Recognition at a Tryptophan-Bearing Helix: A Minibinder Against a DUF5615 Domain Protein

A tryptophan is the most distinctive residue of this site. It stands on a target helix among a histidine, an isoleucine and a methionine, with an acidic residue further along and a strand rich in nonpolar residues and arginine alongside. The target is a DUF5615 domain-containing protein from a Chloroflexota bacterium, and the binder is a minibinder of 89 residues. All structures and outcomes below were computed; none was measured.

Target sequence: MRRRPGRDRARLPGSSACIGLGQVRFLVDFNVGRAVADYLRQAGHDTVFVGDADPCMSDVEILLWAVREHRIVVTMDTDFGELVYHSGYPHSRVLLLRMPGARREMKIHIVGWILEHHAGDLPGHFCVFDAGVLRIR

Starting binder sequence: EREIRYPLSGKPSIWDIIFAIYMLLSGSGDSERRDEIIDYWLEKFERIPGKDLTAAIAEAFNLNDEQRKRLNEIFKVLLERFRRRQEAA

A model of the two together, with the target as the first chain:
């Protein structure tokens, strides 16, 4: 058992700070790439990369893992995103990046922008970044 | 139900410009936003971008041959708009 026991006790009640950033957890799909997962970890988020766990994991297994552990799935697979959106699960937890042809640096740039300004909008929502617009549902 | 546009206001980085050109290449966005991106680029760069910007865009987006042709067409449009802005001033 290897969780850090410390809680952020430096904050007074009612104050907002970086405390919430460490509570957003991610599951990065294979198509997004390790570099994005590494970026998210460096930014202080508990992040797992599908390629490190089971690169043959099915979309259903990824979804169940994300639901079980309260992780936001970051994916570029439109079919996976549509599966989750129409699935009937009560809580969507997806960030779909529709960025065909983008390499790691551009993906990190966009994910970084999303986190710096809208990280609080990701939990409990189905989010799509497409054509320069972030849609939050 | 919310839509949030990637901003072009303020001090954009080279990555912001590369992303704006990516949107032009993909045919995404409306014509007003495309013209806004072109005008921003022309205002921000006093010199016409050289081969280094084209190489940076091609590398960042792994462009195929069709996308490379479209990038060249976009540069022609930007060069023509730049020349006309100098004449109108």

The tryptophan is W113 of the target. In the starting model, the binder's first strand (R2, E3, I4) ran along target strand residues V133 to I136, and I4, Y6 and P7 packed against W113. Helix 1 of the binder, with W15, D16, I18 and F19, lay over target M106, H109 and I110. The start of binder helix 3 and the loop after it met the target loop around G101 and R103. Each mutant was made from the best design so far, the incumbent, and compared with it.

The first mutant carried A56E, in binder helix 3. A56 had no steady contact with the target. Introducing A56E into the binder lowered its predicted affinity for the target. The model did not place E56 reliably, so the contacts do not explain the loss. The starting design remained the incumbent.

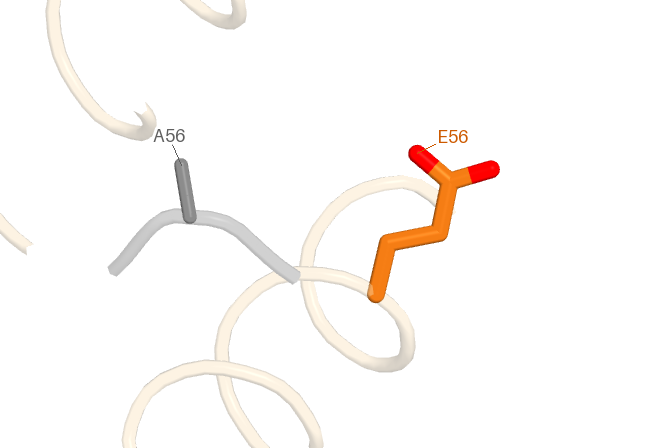
Close-up of A56E, with the old side chain in gray and the new one in orange; target residues would be blue, but none is close enough to be drawn. The close-ups each come from a single predicted structure, whose polar contacts are dashed; a bond that most other predictions lack is treated as absent in the text.

The next mutant combined E3D and Y6I. E3, on the first strand, formed a salt bridge with target R135 and packed on V133. Y6, in the following loop, hydrogen-bonded to H109, packed on H109, I110, W113 and G132, and paired backbone to backbone with G132. The interface after both changes was predicted to be plausibly less stable. Neither new residue was placed with confidence. Isoleucine cannot replace the tyrosine's hydroxyl, which may have mattered, but the pair leaves the blame unassigned. The incumbent stood.

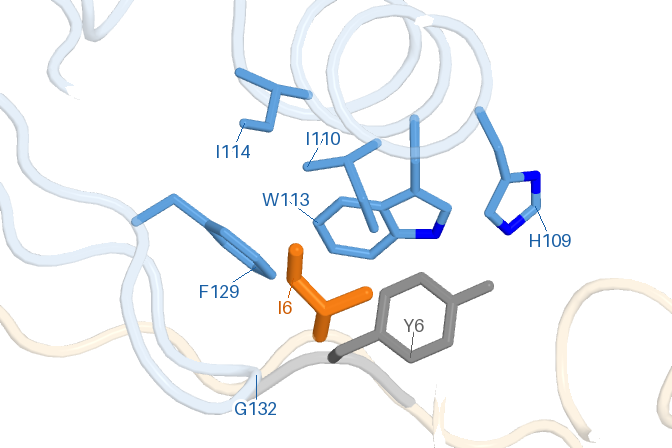
Close-up of Y6I beside target residues H109, I110, W113, I114, F129 and G132.

N62V came next, in the loop after helix 3. N62 hydrogen-bonded to target R103 and packed on it. N62V was a predicted gain for binding. V62 still packed on R103 and now paired through its backbone with G101, while the backbone of A58 gained a hydrogen bond to R103. The nonpolar side chain probably suited this spot better than the amide. N62V was carried forward.

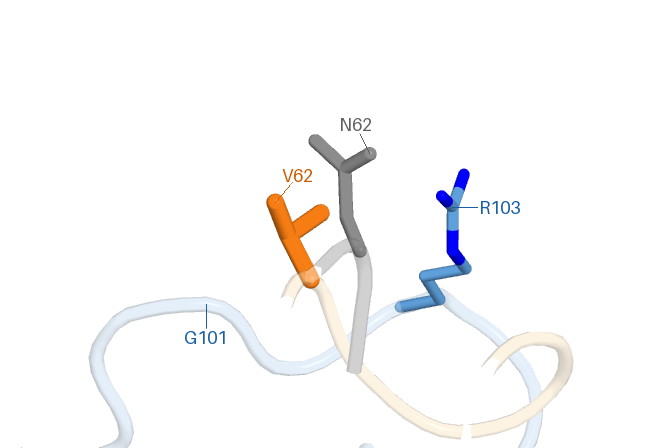
Close-up of N62V beside target residues G101 and R103.

A60V changed a helix 3 residue that paired backbone to backbone with R103 and packed on M106. Per the model, binding moved downward relative to the incumbent. V60 kept both contacts, so they do not account for the result. Alanine stayed at position 60.

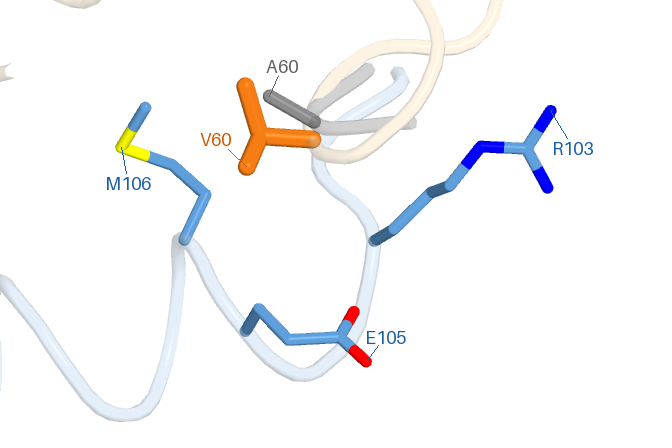
Close-up of A60V beside target residues R103, E105 and M106.

The same position changed again in a mutant with R47D and A60N. R47, on helix 2, had no steady target contact; A60 had the contacts just described. The predicted call was enhanced binding. N60 kept the backbone pairing with R103 and the packing on M106, and D47 still touched nothing steadily, while M23 lost its packing on A131 and G132. A polar side chain may suit the surroundings of R103 and E105, but R47D came along and could share the credit. Both changes entered the incumbent.

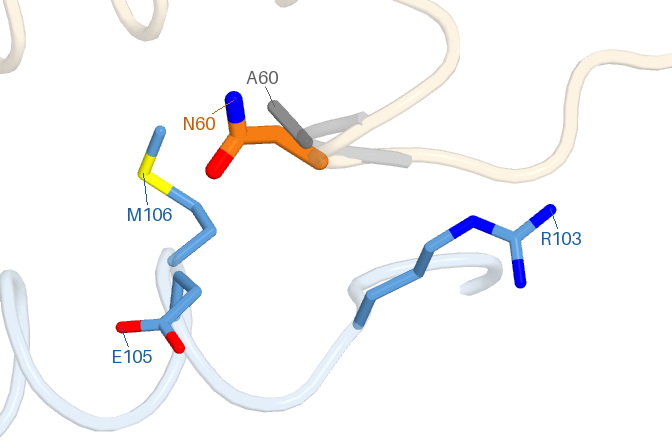
Close-up of A60N beside target residues R103, E105 and M106.

Y22R and A58R were then introduced together. The side chain of Y22, on helix 1, hydrogen-bonded to the backbone of target P100, and the backbone of A58, on helix 3, hydrogen-bonded to R103. This pair lowered the predicted affinity for the target by a large margin. Neither arginine had a dependable modelled position. Adding positive charge near R103 could be unfavorable, though the two changes cannot be separated. Both were dropped.

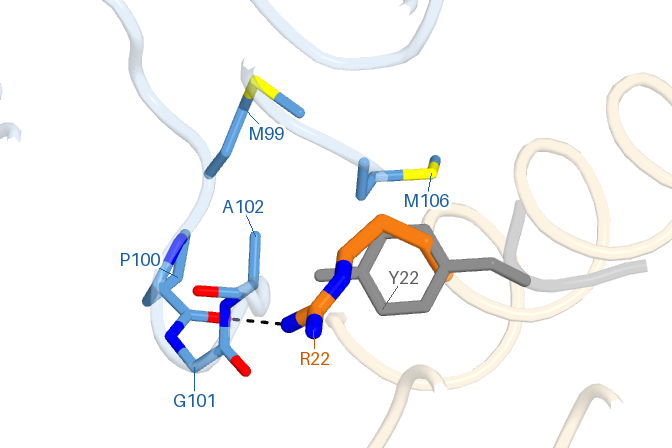
Close-up of Y22R beside target residues M99, P100, G101, A102 and M106.

R2E reversed a charge on the first strand. R2 formed a salt bridge with target D121, paired through its backbone with I136 and packed on it. The interface after R2E was predicted to be much less stable. The backbone pairing survived, but E2 now sat near D121 with the same negative charge, and its packing on I136 was gone. Repulsion in place of attraction is the likely reason. R2 was retained.

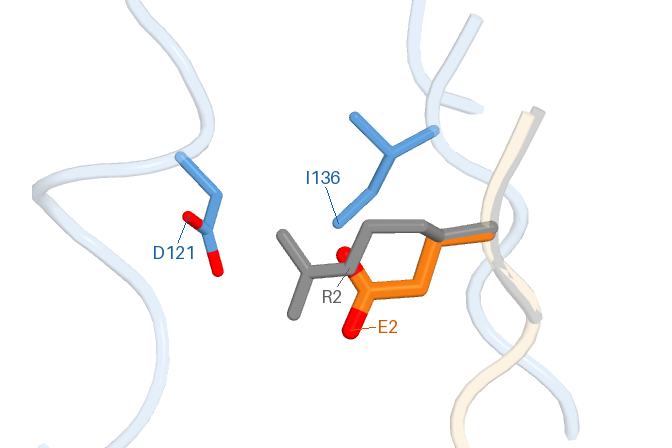
Close-up of R2E beside target residues D121 and I136.

The following mutant joined R5I to Y6A. R5 made only marginal contact with W113, G132 and V133. Y6 hydrogen-bonded to H109, packed on I110, W113, F129 and G132, and held its backbone pairing with G132. Together the changes were a large predicted loss for binding. The model was unsure of both new residues. Alanine has neither the ring nor the hydroxyl of tyrosine, a plausible cause, although R5I may have contributed. The incumbent was unchanged.

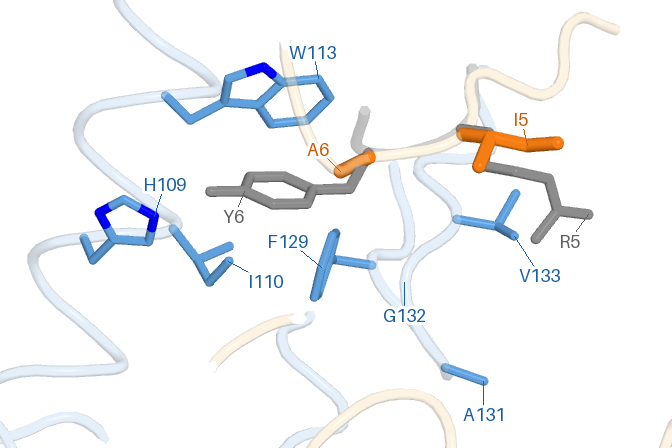
Close-up of Y6A and R5I beside target residues H109, I110, W113, F129, A131, G132 and V133.

Y6K was paired with M23E. Y6 had the contacts just listed, and M23, on helix 1, only grazed A131 and G132. Per the model, binding moved downward relative to the incumbent. K6 still packed on I110 and W113 and kept its backbone pairing, but lost the hydrogen bond to H109 and the packing on F129. E23 touched the target as lightly as before, and I4 lost its packing on W113 and L134. Lysine's charge probably suited this largely nonpolar pocket poorly, with M23E a possible contributor. Neither change was kept.

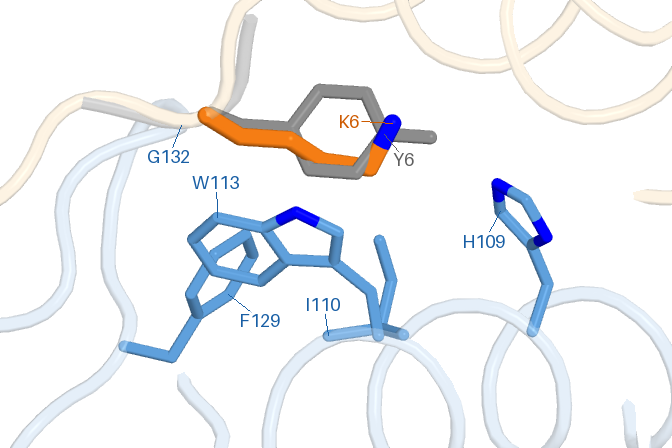
Close-up of Y6K beside target residues H109, I110, W113, F129 and G132.

N60E tested an acid at position 60, where N60 paired through its backbone with R103 and packed on M106. The predicted call was strongly reduced binding. E60 retained only a glancing contact with R103; the backbone pairing and the packing on M106 both disappeared. The nearby acidic E105 may have made a negative charge unwelcome. Asparagine stayed.

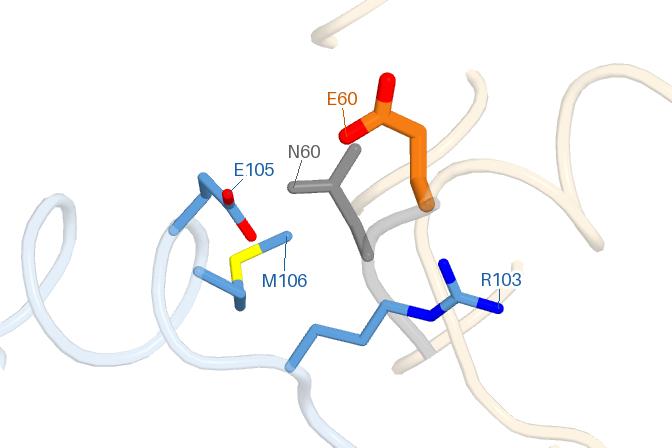
Close-up of N60E beside target residues R103, E105 and M106.

E59I and F61N came as a pair. E59, on helix 3, touched R103 only lightly; F61, in the next loop, packed on A102 and M106. Introducing them lowered the predicted affinity for the target greatly. I59 had no steady contact, N61 made slight contact with R103 and E105, and the backbone hydrogen bond from A58 to R103 was lost. Replacing a large aromatic ring with a small polar group probably cost packing, but E59I may have added to the loss. The incumbent held.

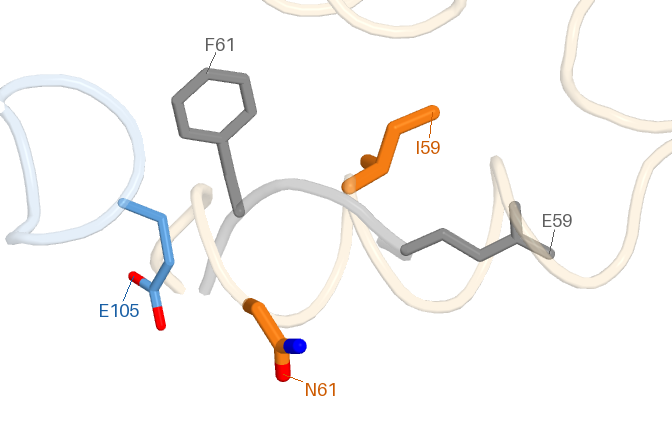
Close-up of F61N and E59I, with the old binder laid onto the new pose, beside target residue E105.

The next mutant carried E1A and E59Q. E1, at the start of the first strand, formed a salt bridge with R137 and packed on it; E59 lay at the edge of R103. The interface after these changes was predicted to be much less stable. A1 made only slight contact with I136 and R137, and Q59 stayed at the margin of R103. Both changes removed a negative charge near a target arginine, a likely cost, but their shares are unknown. Both glutamates remained.

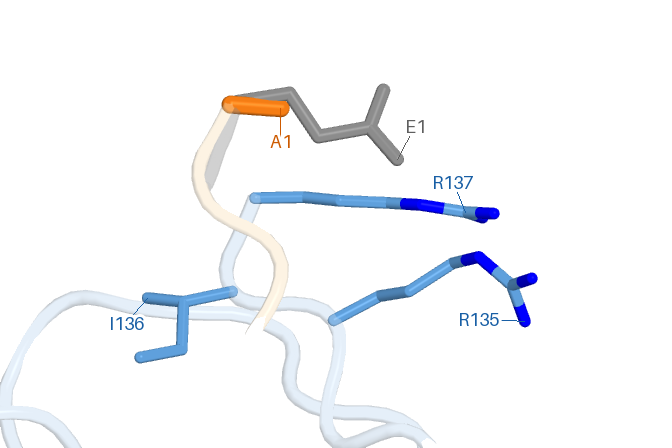
Close-up of E1A beside target residues R135, I136 and R137.

I4E placed an acid in the middle of the first strand. I4 packed on W113, H118 and L134 and paired through its backbone with L134. I4E was a large predicted loss for binding. E4 kept the backbone pairing and the packing on W113 and H118, and even gained a hydrogen bond to H118, but no longer packed on L134. The likely reason is the cost of placing a charge in a mostly nonpolar spot. Isoleucine was retained.

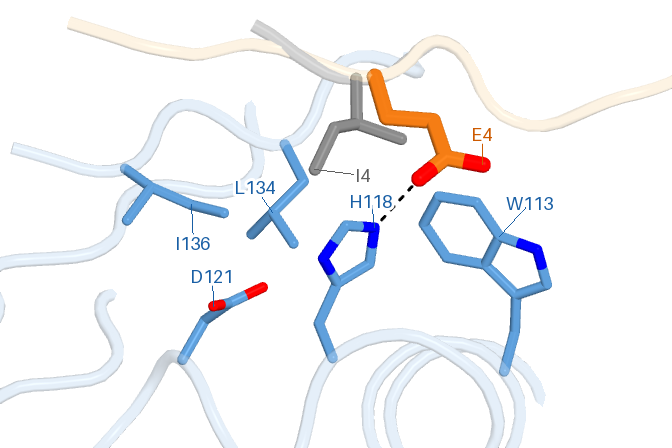
Close-up of I4E beside target residues W113, H118, D121, L134 and I136.

V62Q returned an amide to position 62, where V62 paired through its backbone with G101. Per the model, binding moved far downward relative to the incumbent. Q62 kept that pairing, so the backbone contact does not explain the drop. As with the earlier asparagine, a polar side chain seems to have been less suitable here than valine. V62 stayed.

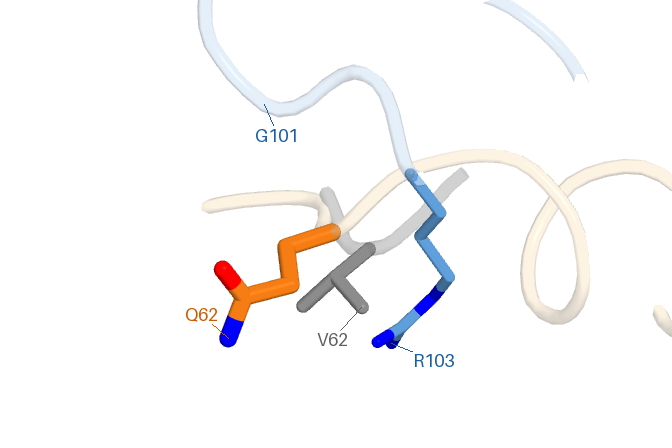
Close-up of V62Q, with the old binder laid onto the new pose, beside target residues G101 and R103.

G10D and W15L were made together. G10, in the loop before helix 1, had no steady target contact; W15, on the helix, packed on E105 and H109. The predicted call was strongly enhanced binding. L15 held E105 and H109 and also packed on M106, while D10 remained without steady contact. A smaller nonpolar side chain may have fitted better beside M106, though G10D could share the credit. Both changes were carried forward.

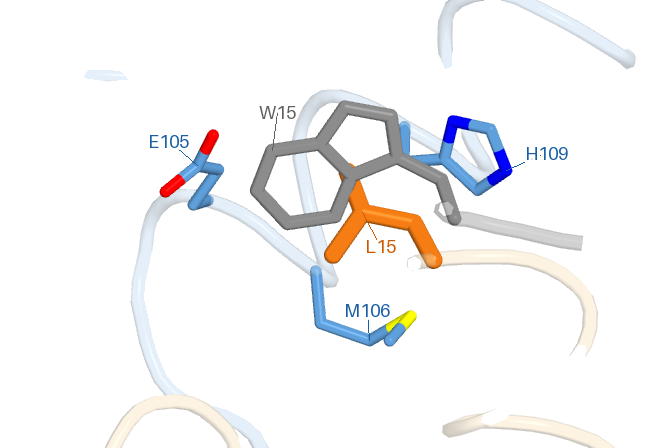
Close-up of W15L beside target residues E105, M106 and H109.

Y6M put a flexible nonpolar chain where Y6 hydrogen-bonded to H109, packed on I110, W113, F129 and G132, and paired through its backbone with G132. Introducing Y6M lowered the predicted affinity for the target. M6 kept the backbone pairing and the packing on I110, W113 and F129, but lost the hydrogen bond to H109. I4 also lost its packing on W113 and I136. Methionine has no hydroxyl to replace tyrosine's, the probable reason. Y6 was kept.

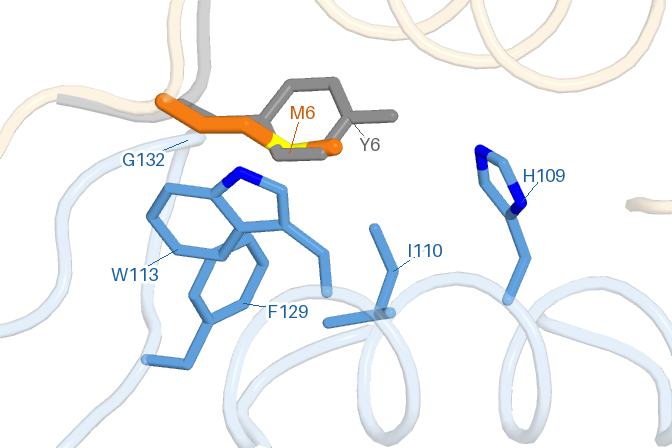
Close-up of Y6M beside target residues H109, I110, W113, F129 and G132.

I14L and I48Y altered helix 1 and the loop after helix 2, at positions without steady target contact. The interface after the pair was predicted to be plausibly less stable. Neither new residue reached the target steadily. I4 lost its packing on I136, but how such distant changes caused that is unclear. The incumbent stood.

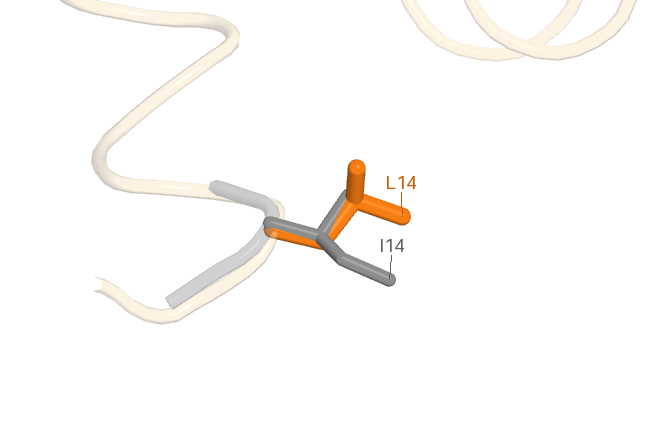
Close-up of I14L, with no target residue close enough to be drawn.

Y6M reappeared with R33Y, on helix 2. Y6 had the same contacts as before, and R33 had none that were steady. The combination was a large predicted loss for binding. M6 again lacked the hydrogen bond to H109, I4 lost its packing on W113 and I136, and L15 lost E105. The missing hydroxyl probably mattered again; any part played by Y33, which made no steady contact, is unexplained. Both changes were rejected.

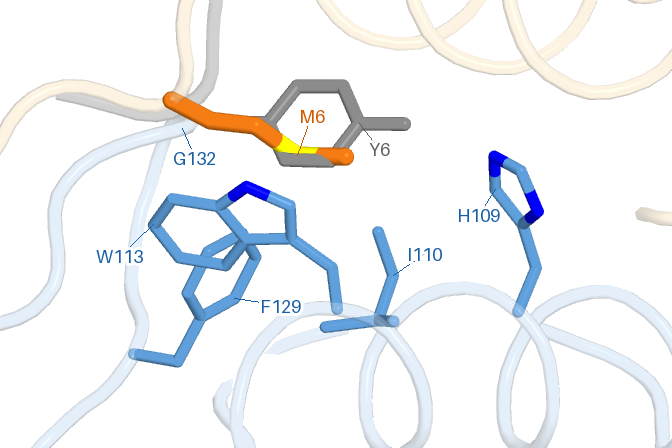
Close-up of Y6M, from the mutant that also carried R33Y, beside target residues H109, I110, W113, F129 and G132.

I48Y and D52E changed the loop between helices 2 and 3, where neither original residue touched the target steadily. Per the model, binding moved downward relative to the incumbent. The new residues made no steady contact either. M23 gained packing on G132, but I4 lost I136, Y6 lost F129 and L15 lost E105. The contacts do not show why. Neither change was adopted.

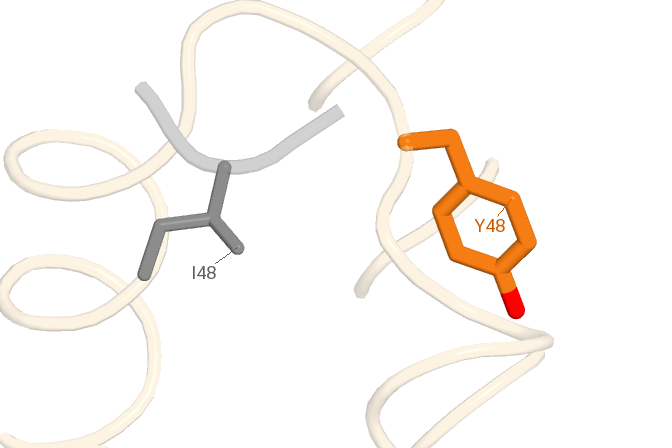
Close-up of I48Y, with the old binder laid onto the new pose and no target residue close enough to be drawn.

The best design overall was therefore the one reached with G10D and W15L, which also carried N62V, R47D and A60N. It was predicted to bind far better than the starting design.

Final binder sequence: EREIRYPLSDKPSILDIIFAIYMLLSGSGDSERRDEIIDYWLEKFEDIPGKDLTAAIAENFVLNDEQRKRLNEIFKVLLERFRRRQEAA

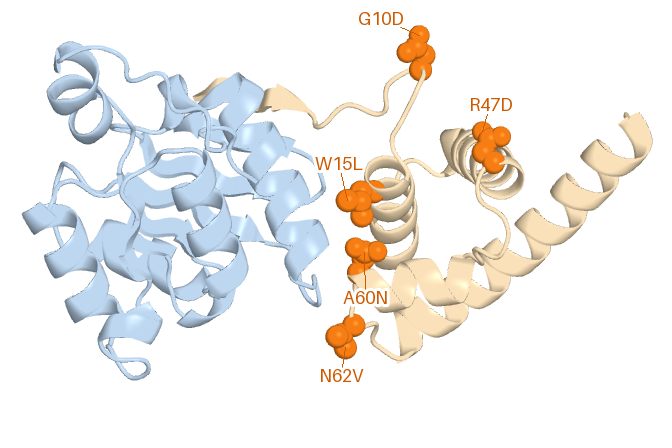
The whole final complex, with the target in pale blue, the binder in pale orange, and the side chains that differ from the start as orange spheres.

The predictions favor a binder that matches each part of this target with its own chemistry. Near D121, position 2 should be positive: R2 served, and its reversal to glutamate was heavily penalized. Position 4, against W113, H118 and the strand, favors a nonpolar isoleucine over an acid. Position 6 favors tyrosine, which combines a ring for I110, W113 and F129 with a hydrogen bond to H109. Methionine alone was worse there, and isoleucine, alanine and lysine all fell short in company with other changes.

Over M106 and H109, leucine at position 15 looks better than tryptophan, with the reservation that G10D came with it. Near R103, position 60 favors asparagine, though its gain was shared with R47D; valine was worse than alanine, and glutamate far worse than asparagine. Position 62 favors valine over either amide tried. F61, Y22 and the glutamates at positions 1, 3 and 59 are best kept, but more tentatively, since they were changed only in pairs.

What to avoid is an acid facing D121 or close to E105, a charge in the nonpolar ground around W113, and the loss of the hydroxyl near H109. Positions away from the target also deserve caution: A56E, and both pairs containing I48Y, were predicted to weaken binding without any contact that explains why.